A tryptophan on one strand of the target, followed directly by a glutamine and a proline, gave the binding site its most distinctive feature. The target was an IclR-ED domain-containing protein from Bosea sp. Tri-44, with the sequence: MPAIAPLMRQEATRRRVNVGLAAADGDMMVYLESFRYSPRSSFRTVVSGQRVPIELTSLGRAYLRALPQQEQIRELHVIAERRSRAWPQLEADIRASFTELETDGFCIVRWQPGVAAVAASILLPGLAPHALNMSIASSEPLPALRRTLGPWLLDLRRRCLADLEASLLPEN

The starting design was a helical minibinder of 63 residues: MKFSADNFDAYDKLPEVISALIYKAKKGEEFTEEDKEKAKWASYLLNFDDGDIYDLLQKIKNS

Modelled complex:
Amino acid sequence: MPAIAPLMRQEATRRRVNVGLAAADGDMMVYLESFRYSPRSSFRTVVSGQRVPIELTSLGRAYLRALPQQEQIRELHVIAERRSRAWPQLEADIRASFTELETDGFCIVRWQPGVAAVAASILLPGLAPHALNMSIASSEPLPALRRTLGPWLLDLRRRCLADLEASLLPEN
Amino acid sequence: MKFSADNFDAYDKLPEVISALIYKAKKGEEFTEEDKEKAKWASYLLNFDDGDIYDLLQKIKNS
Repeated sequence: MPAIAPLMRQEATRRRVNVGLAAADGDMMVYLESFRYSPRSSFRTVVSGQRVPIELTSLGRAYLRALPQQEQIRELHVIAERRSRAWPQLEADIRASFTELETDGFCIVRWQPGVAAVAASILLPGLAPHALNMSIASSEPLPALRRTLGPWLLDLRRRCLADLEASLLPEN
Repeated sequence: MKFSADNFDAYDKLPEVISALIYKAKKGEEFTEEDKEKAKWASYLLNFDDGDIYDLLQKIKNS
């Protein structure tokens, strides 16, 4: 992951958004790298260890979609038990996010009023899926945010995968 | 109000908390110290810098 931290930081600054890489731990996604844009600070502090719910976030839904089918079914069952009252609507929302991931390569979620994030999975050999995101505090409508955040995320993901592939080669 | 990243109750109530702050901003009302603490905890729970939700609220108030 050291190979992609500079790309993430650069993109957070360039696009004035928060950029994060997360992995699942129990019922939460845990940020392994997080570069937050703030107009109040001359630098962004790397923050790790922050946790957000899998089922409510674009990060978590990208992770779930990337799981092998048996593991995905087990994880969804656990969420359904925890969220039993809300599950019918939550399941529909999760499935819609899966369709977005299948067709567009990312999903977008407004998981809080005024907060939106796009995410896509990053698959590493021998590891559970990771998720890359961009998030923003904005009251702009999701279709408008999708037109910028989506392409920005996918371009960053492409560059991150290229760097990760290069770092796995025997010579460089 | 106490919020924690591991507290699902906090995440379940966060839409109501943020919506109330947004409503207050749209009305131009002054934010209390409690309101500012809620905005700070919302930023923390959402993995933003401490002032990020407050900055959103000020943009809404001034629009």

All structures here were predicted, and the binding outcomes were computed from them rather than measured.

In the starting model, the binder's first helix lay along target W111, Q112 and P113, and its second helix met target Q50. The following loop placed binder F48 against the target's strands, while the third helix reached target R40 and the region around A137. Each mutant was built from, and compared with, the best design up to that point, termed the baseline.

Introduced into the starting design, Y11F and L46M boosted predicted binding. In the first helix, Y11 had packed against target P53 and W111 and hydrogen-bonded to the backbone of R51. Phenylalanine gave up that bond, kept the packing, and added contact with target V52 and a backbone hydrogen bond to Q112. In the second helix, M46 met target W111, Q112 and V115, as leucine had. Better nonpolar packing may have outweighed the loss of binder D6's salt bridge to target R51 and of some binder F8 contacts, although neither substitution could be credited alone. Both were carried forward.

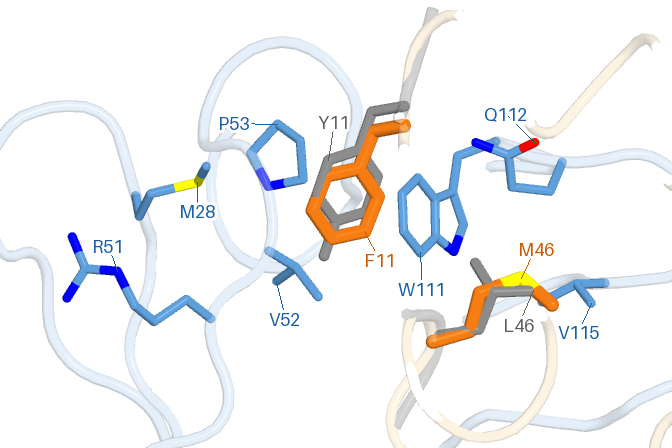
Binder Y11F and L46M beside target V52, P53, W111 and V115, with old side chains in gray, new ones in orange and target residues in blue. These views use one predicted model apiece and draw its polar contacts as dashes; the text follows the consensus of the predictions, so the two can differ.

Against this baseline, D12Y with D52L was predicted to lose heavily on binding. Binder D12 had formed a salt bridge with target R83, whereas D52, in the third helix, only grazed target N18, Y37 and A137. The mutant could not be placed reliably on the target. Removal of the charge opposite R83 was a plausible but untested cause, and neither substitution was kept.

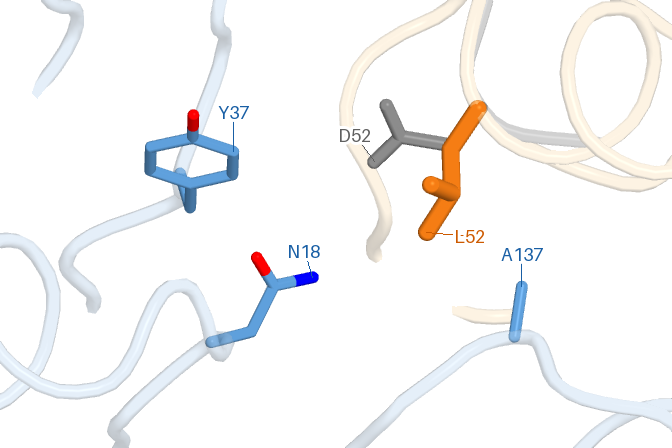
Binder D52L, overlaid on the baseline pose, near target N18, Y37 and A137.

The L56F mutant was expected to associate with the target more readily than the baseline. In the third helix, leucine had rested on target G114, A137 and S138, and phenylalanine extended this contact to S139. These small residues probably left room for a broad, flat ring. Elsewhere, binder F8 regained contact with target D27 and P53, while binder F11 reached target M28 and lost its backbone bond to Q112. L56F joined the baseline.

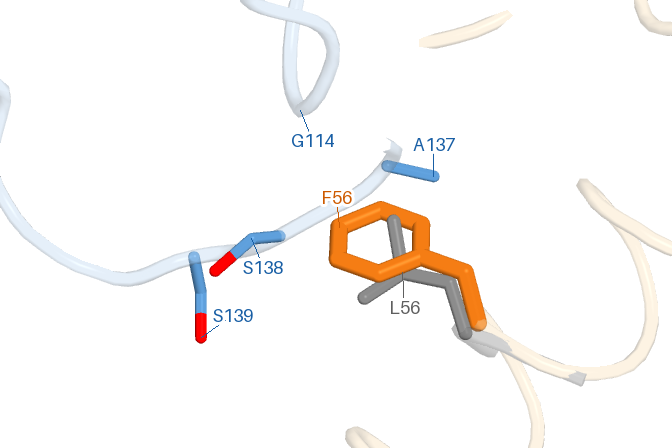
Binder L56F beside target G114, A137, S138 and S139.

Together, F8R, D52S and F56W were a gain for modelled binding. In the first helix, F8 had lain against target D27, M28 and P53. Arginine instead formed salt bridges with target D27 and E55 and a hydrogen bond to the D27 backbone, although it also approached the positively charged R82 and R83. Binder S52 merely brushed target Y37. W56 kept the packing on target G114, A137 and S138 and hydrogen-bonded to S139. The new polar contacts at positions 8 and 56 could each have contributed, and all three substitutions were retained.

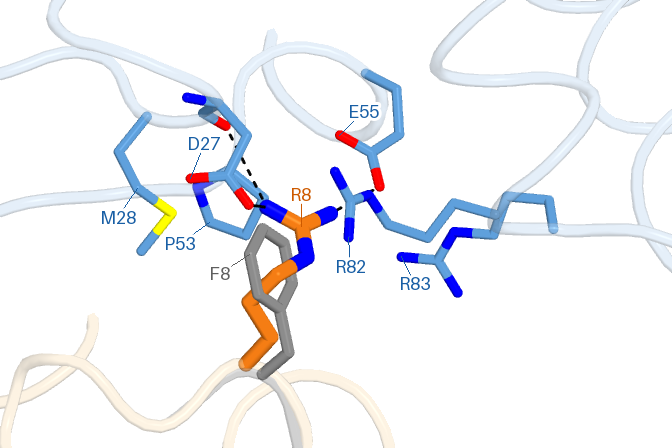
Binder F8R among target D27, M28, P53, E55, R82 and R83.

For the reversion W56F, computed binding was weakened relative to the baseline. Phenylalanine still covered the same target patch but, lacking the indole NH, made no hydrogen bond to S139. New contacts from binder I18 to target Q112 and from binder N47 to target R36 did not compensate. This comparison isolated a benefit of tryptophan, probably arising from its hydrogen bond, its larger ring or both, and W56 stayed.

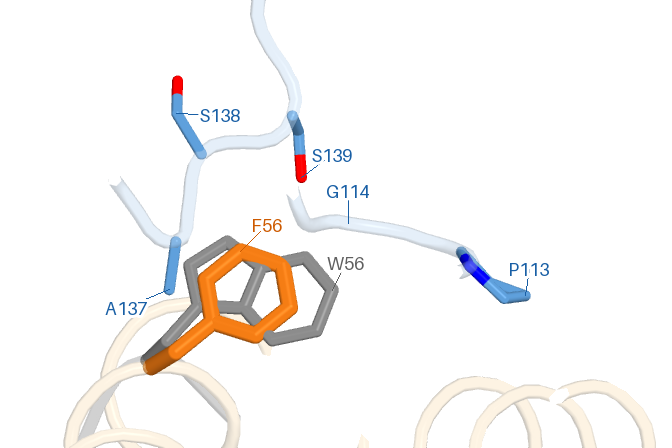
Binder W56F beside target G114, A137, S138 and S139.

Swapped into the baseline, R8D severely impaired predicted binding. The salt bridges to target D27 and E55 disappeared, leaving a carboxylate close to the like charge of D27, and binder L45 lost its backbone hydrogen bond to target Q50. Despite the target arginines nearby, the acidic residues appeared to govern the charge preference at this position. R8 was kept.

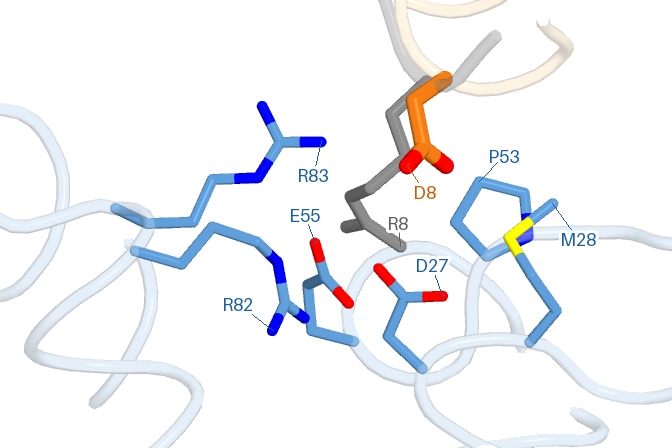
Binder R8D among target D27, E55, R82 and R83.

Compared with the baseline, the combination of Y44L, L45V and D49N lost by a wide margin in predicted binding. In the second helix, Y44 and L45 had both made backbone hydrogen bonds to target Q50, with the tyrosine also packing against it and bonding through its side chain. Binder D49, in the adjoining loop, had touched target S38. No dependable pose emerged, and the mutant was discarded. Loss of the tyrosine contacts or the poor helix propensity of valine might have been responsible, but the effects could not be separated.

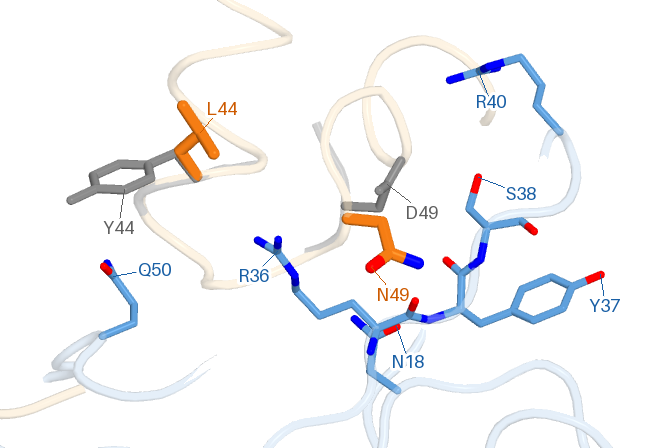
Binder Y44L and D49N, overlaid on the baseline pose, near target R36, S38 and Q50.

L14A was a large loss for computed binding and was not adopted. Binder L14 had packed against target Q112 from the first helix, and with alanine there the position of the binder became uncertain. So modest a contact did not fully explain the effect, and the leucine may also have supported the binder's own fold.

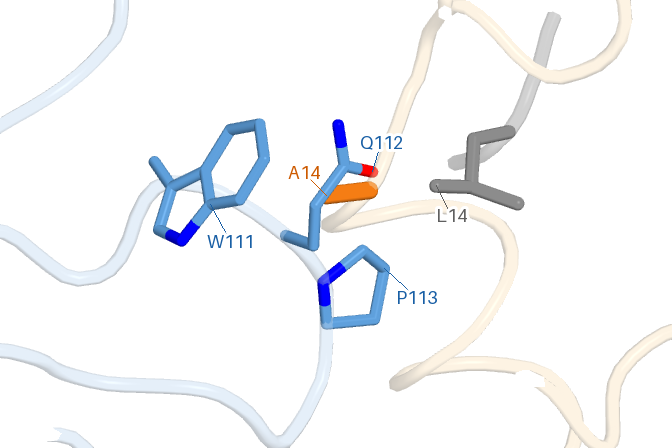
Binder L14A, overlaid on the baseline pose, beside target W111, Q112 and P113.

The mutant carrying R8F, F11Y and F48Y was predicted to associate far less readily than the baseline. Binder F8 lacked the salt bridges to target D27 and E55, and Y11 exchanged contact with target V52 for a bond to the R51 backbone. Binder F48 had packed against target N18, V115, S135, I136 and A137. Tyrosine lost the A137 packing but hydrogen-bonded to S135 and the backbones of I136 and A137. Meanwhile, binder L45 and W56 lost their bonds to target Q50 and S139, respectively. New hydrogen bonds thus did not guarantee an advantage, perhaps because burying a hydroxyl costs its interactions with water. No single substitution could be blamed, and none was kept.

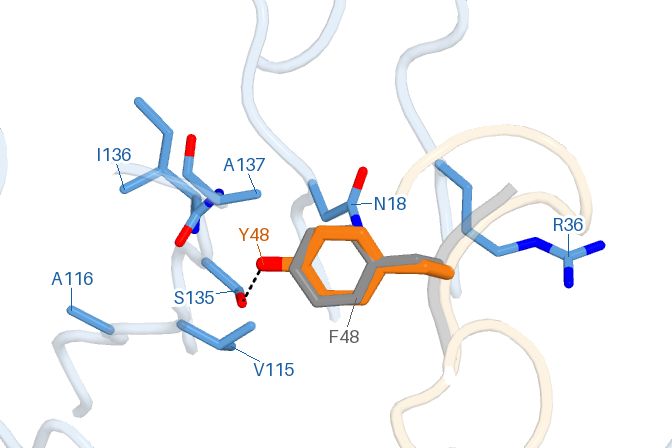
Binder F48Y among target N18, V115, S135, I136 and A137.

With F11E, Y44R and D55Y, modelled binding was greatly weakened. Binder F11 had sat among target M28, V52, P53 and W111, a nonpolar setting likely to disfavor glutamate. Y44 had engaged target Q50, and D55, in the third helix, had formed a salt bridge with target R40 that tyrosine could not reproduce. Any of these changes might have explained the absence of a credible pose, and the baseline stood.

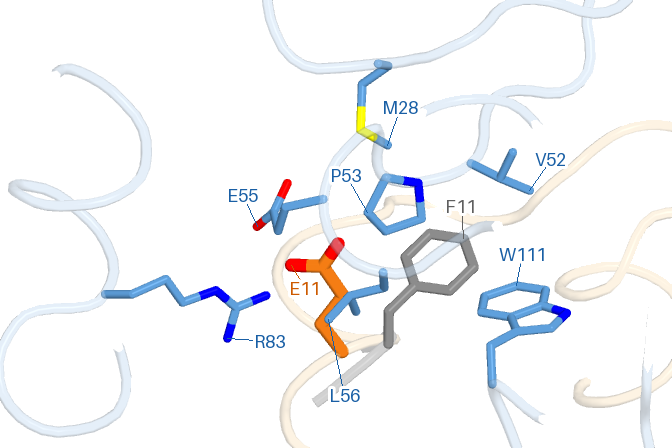
Binder F11E, overlaid on the baseline pose, among target M28, V52, P53 and W111.

Placed in the baseline, S19E left predicted binding essentially unaltered. This first-helix serine had scarcely reached target P113, whereas the longer glutamate packed against it. Proline offered the carboxylate no charged partner, which may be why the added contact counted for little. S19 was retained.

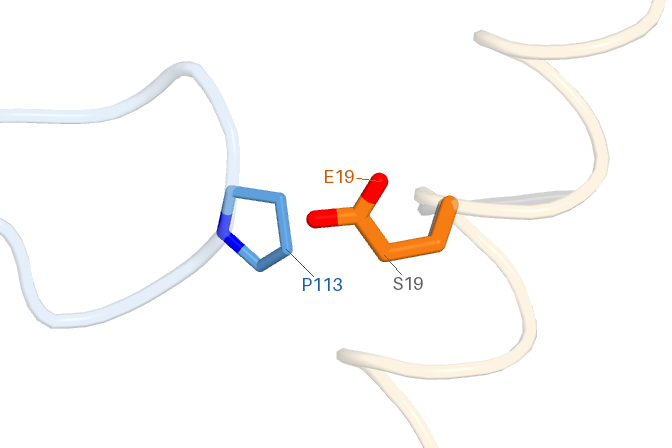
Binder S19E beside target P113.

Against the baseline, L45V, N47D and S52E together were expected to lose badly on binding. Binder L45 had bonded through its backbone to target Q50, and S52 had made only glancing contact with target Y37. The loop residue N47 had packed against target Y31 and Q50 and hydrogen-bonded to S34. Aspartate would put a charge there and remove the amide's ability to donate hydrogen bonds, but the mutant's pose was too uncertain to confirm this as the cause. All three were set aside.

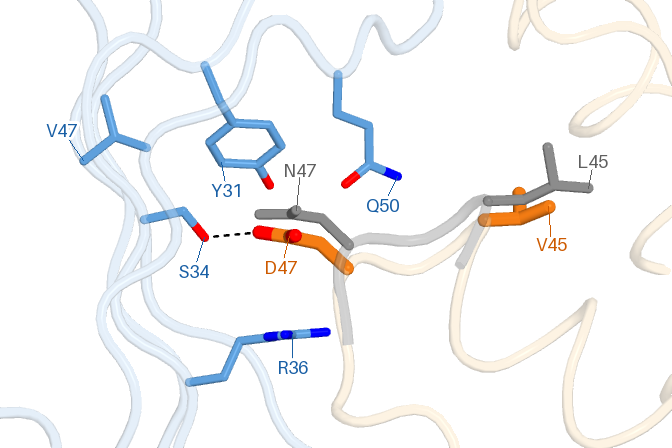
Binder N47D and L45V near target Y31, S34, R36 and Q50.

P15L was a major loss for predicted binding and was rejected. In the first helix, P15 had fitted against target Q112 and P113, and the leucine mutant yielded no reliable complex. The compact proline ring may have allowed a close approach, or a local helix shape, that a longer side chain disturbed.

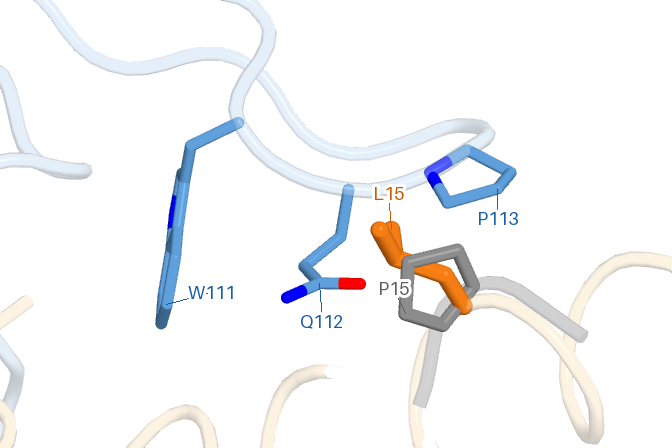
Binder P15L, overlaid on the baseline pose, beside target W111, Q112 and P113.

The I18A mutant was modelled as associating much less readily than the baseline. Binder I18 had pressed against target P113, which alanine hardly reached. Binder P15 also lost contact with P113, and the hydrogen bonds from L45 to target Q50 and from W56 to target S139 disappeared. These distant losses suggested that the bulk of isoleucine helped seat the whole binder, and I18 remained.

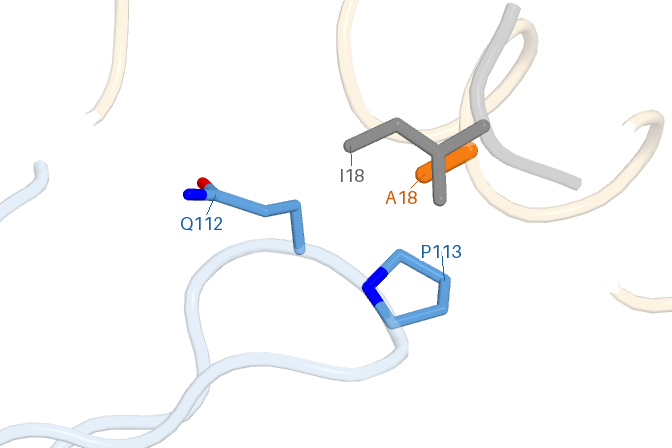
Binder I18A beside target Q112 and P113.

For P15M with F48R, computed binding was sharply weakened. The pair removed the proline lying against target Q112 and P113 and put a charge in place of the ring resting on target V115, I136 and their neighbors. Either could have been disruptive, particularly as leucine alone had not been tolerated at position 15. The mutant had no well-defined pose and was dropped.

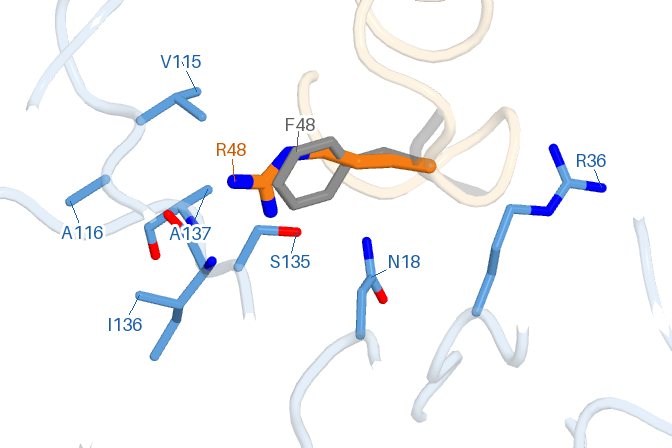
Binder F48R, overlaid on the baseline pose, among target N18, V115, S135, I136 and A137.

Introduced together, I53M and W56L strongly impaired predicted binding. Position 53, in the third helix, stayed marginal, skimming target V115 and A137 before and P113 and V115 afterwards. L56 still met target G114, A137 and S138 but lacked the bond to S139, while binder F11 and F48 lost contact with target V52 and A137, respectively. The result agreed with a preference for tryptophan over phenylalanine over leucine at position 56, although methionine may have contributed. Neither was carried forward.

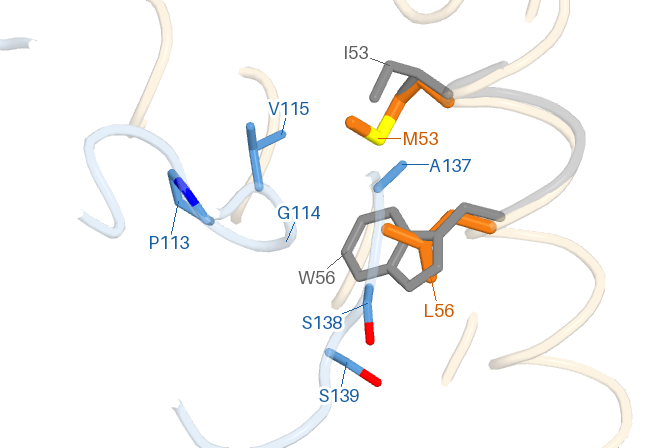
Binder W56L and I53M near target P113, G114, V115, A137, S138 and S139.

Set against the baseline, M46E with F48N fell far behind in predicted binding. Binder M46 had lain against target W111, Q112 and V115, and F48 had covered the adjoining patch from V115 to A137. Charged and polar replacements probably suited this largely nonpolar surface poorly, though no trustworthy pose was available to show it. The baseline was unchanged.

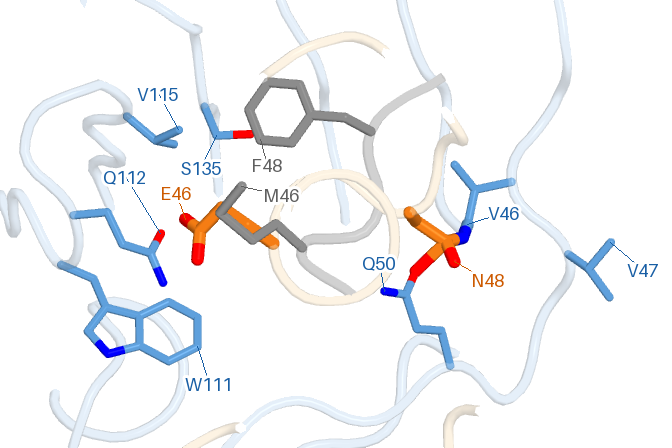
Binder M46E and F48N, overlaid on the baseline pose, near target Q50, W111, Q112, V115 and S135.

The best design overall therefore carried F8R, Y11F, L46M, D52S and L56W relative to the start. Its interface was modelled with confidence, and it was predicted to bind far better than the starting design. Its sequence was: MKFSADNRDAFDKLPEVISALIYKAKKGEEFTEEDKEKAKWASYLMNFDDGSIYDWLQKIKNS

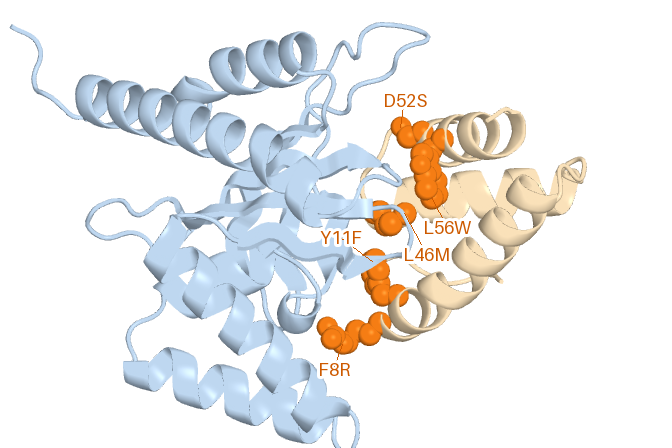
The whole final complex, with the target in pale blue, the binder in pale orange and the side chains that differ from the start as orange spheres.

Taken together, the predictions favored a binder with a closely packed nonpolar center and complementary charges around it. The firmest evidence came from single substitutions. These supported tryptophan at binder position 56, covering target G114, A137 and S138 and bonding to S139, and arginine rather than aspartate at position 8, facing target D27 and E55. They also supported keeping binder L14, P15 and I18 against target Q112 and P113, with aliphatic bulk at 14 and 18 and the compact proline at 15. Position 19 accepted serine or glutamate about equally.

Less directly, the combined substitutions favored nonpolar binder residues F11, M46 and F48 over the target surface formed by P53, W111, V115 and I136. They were also consistent with keeping binder Y44, L45 and N47 around target Q50, and binder D12 and D55 opposite target R83 and R40. The predictions argued against trimming the first helix's packing residues to alanine, shrinking the ring at position 56, placing an acid beside target D27, or bringing charged and polar side chains into the nonpolar center.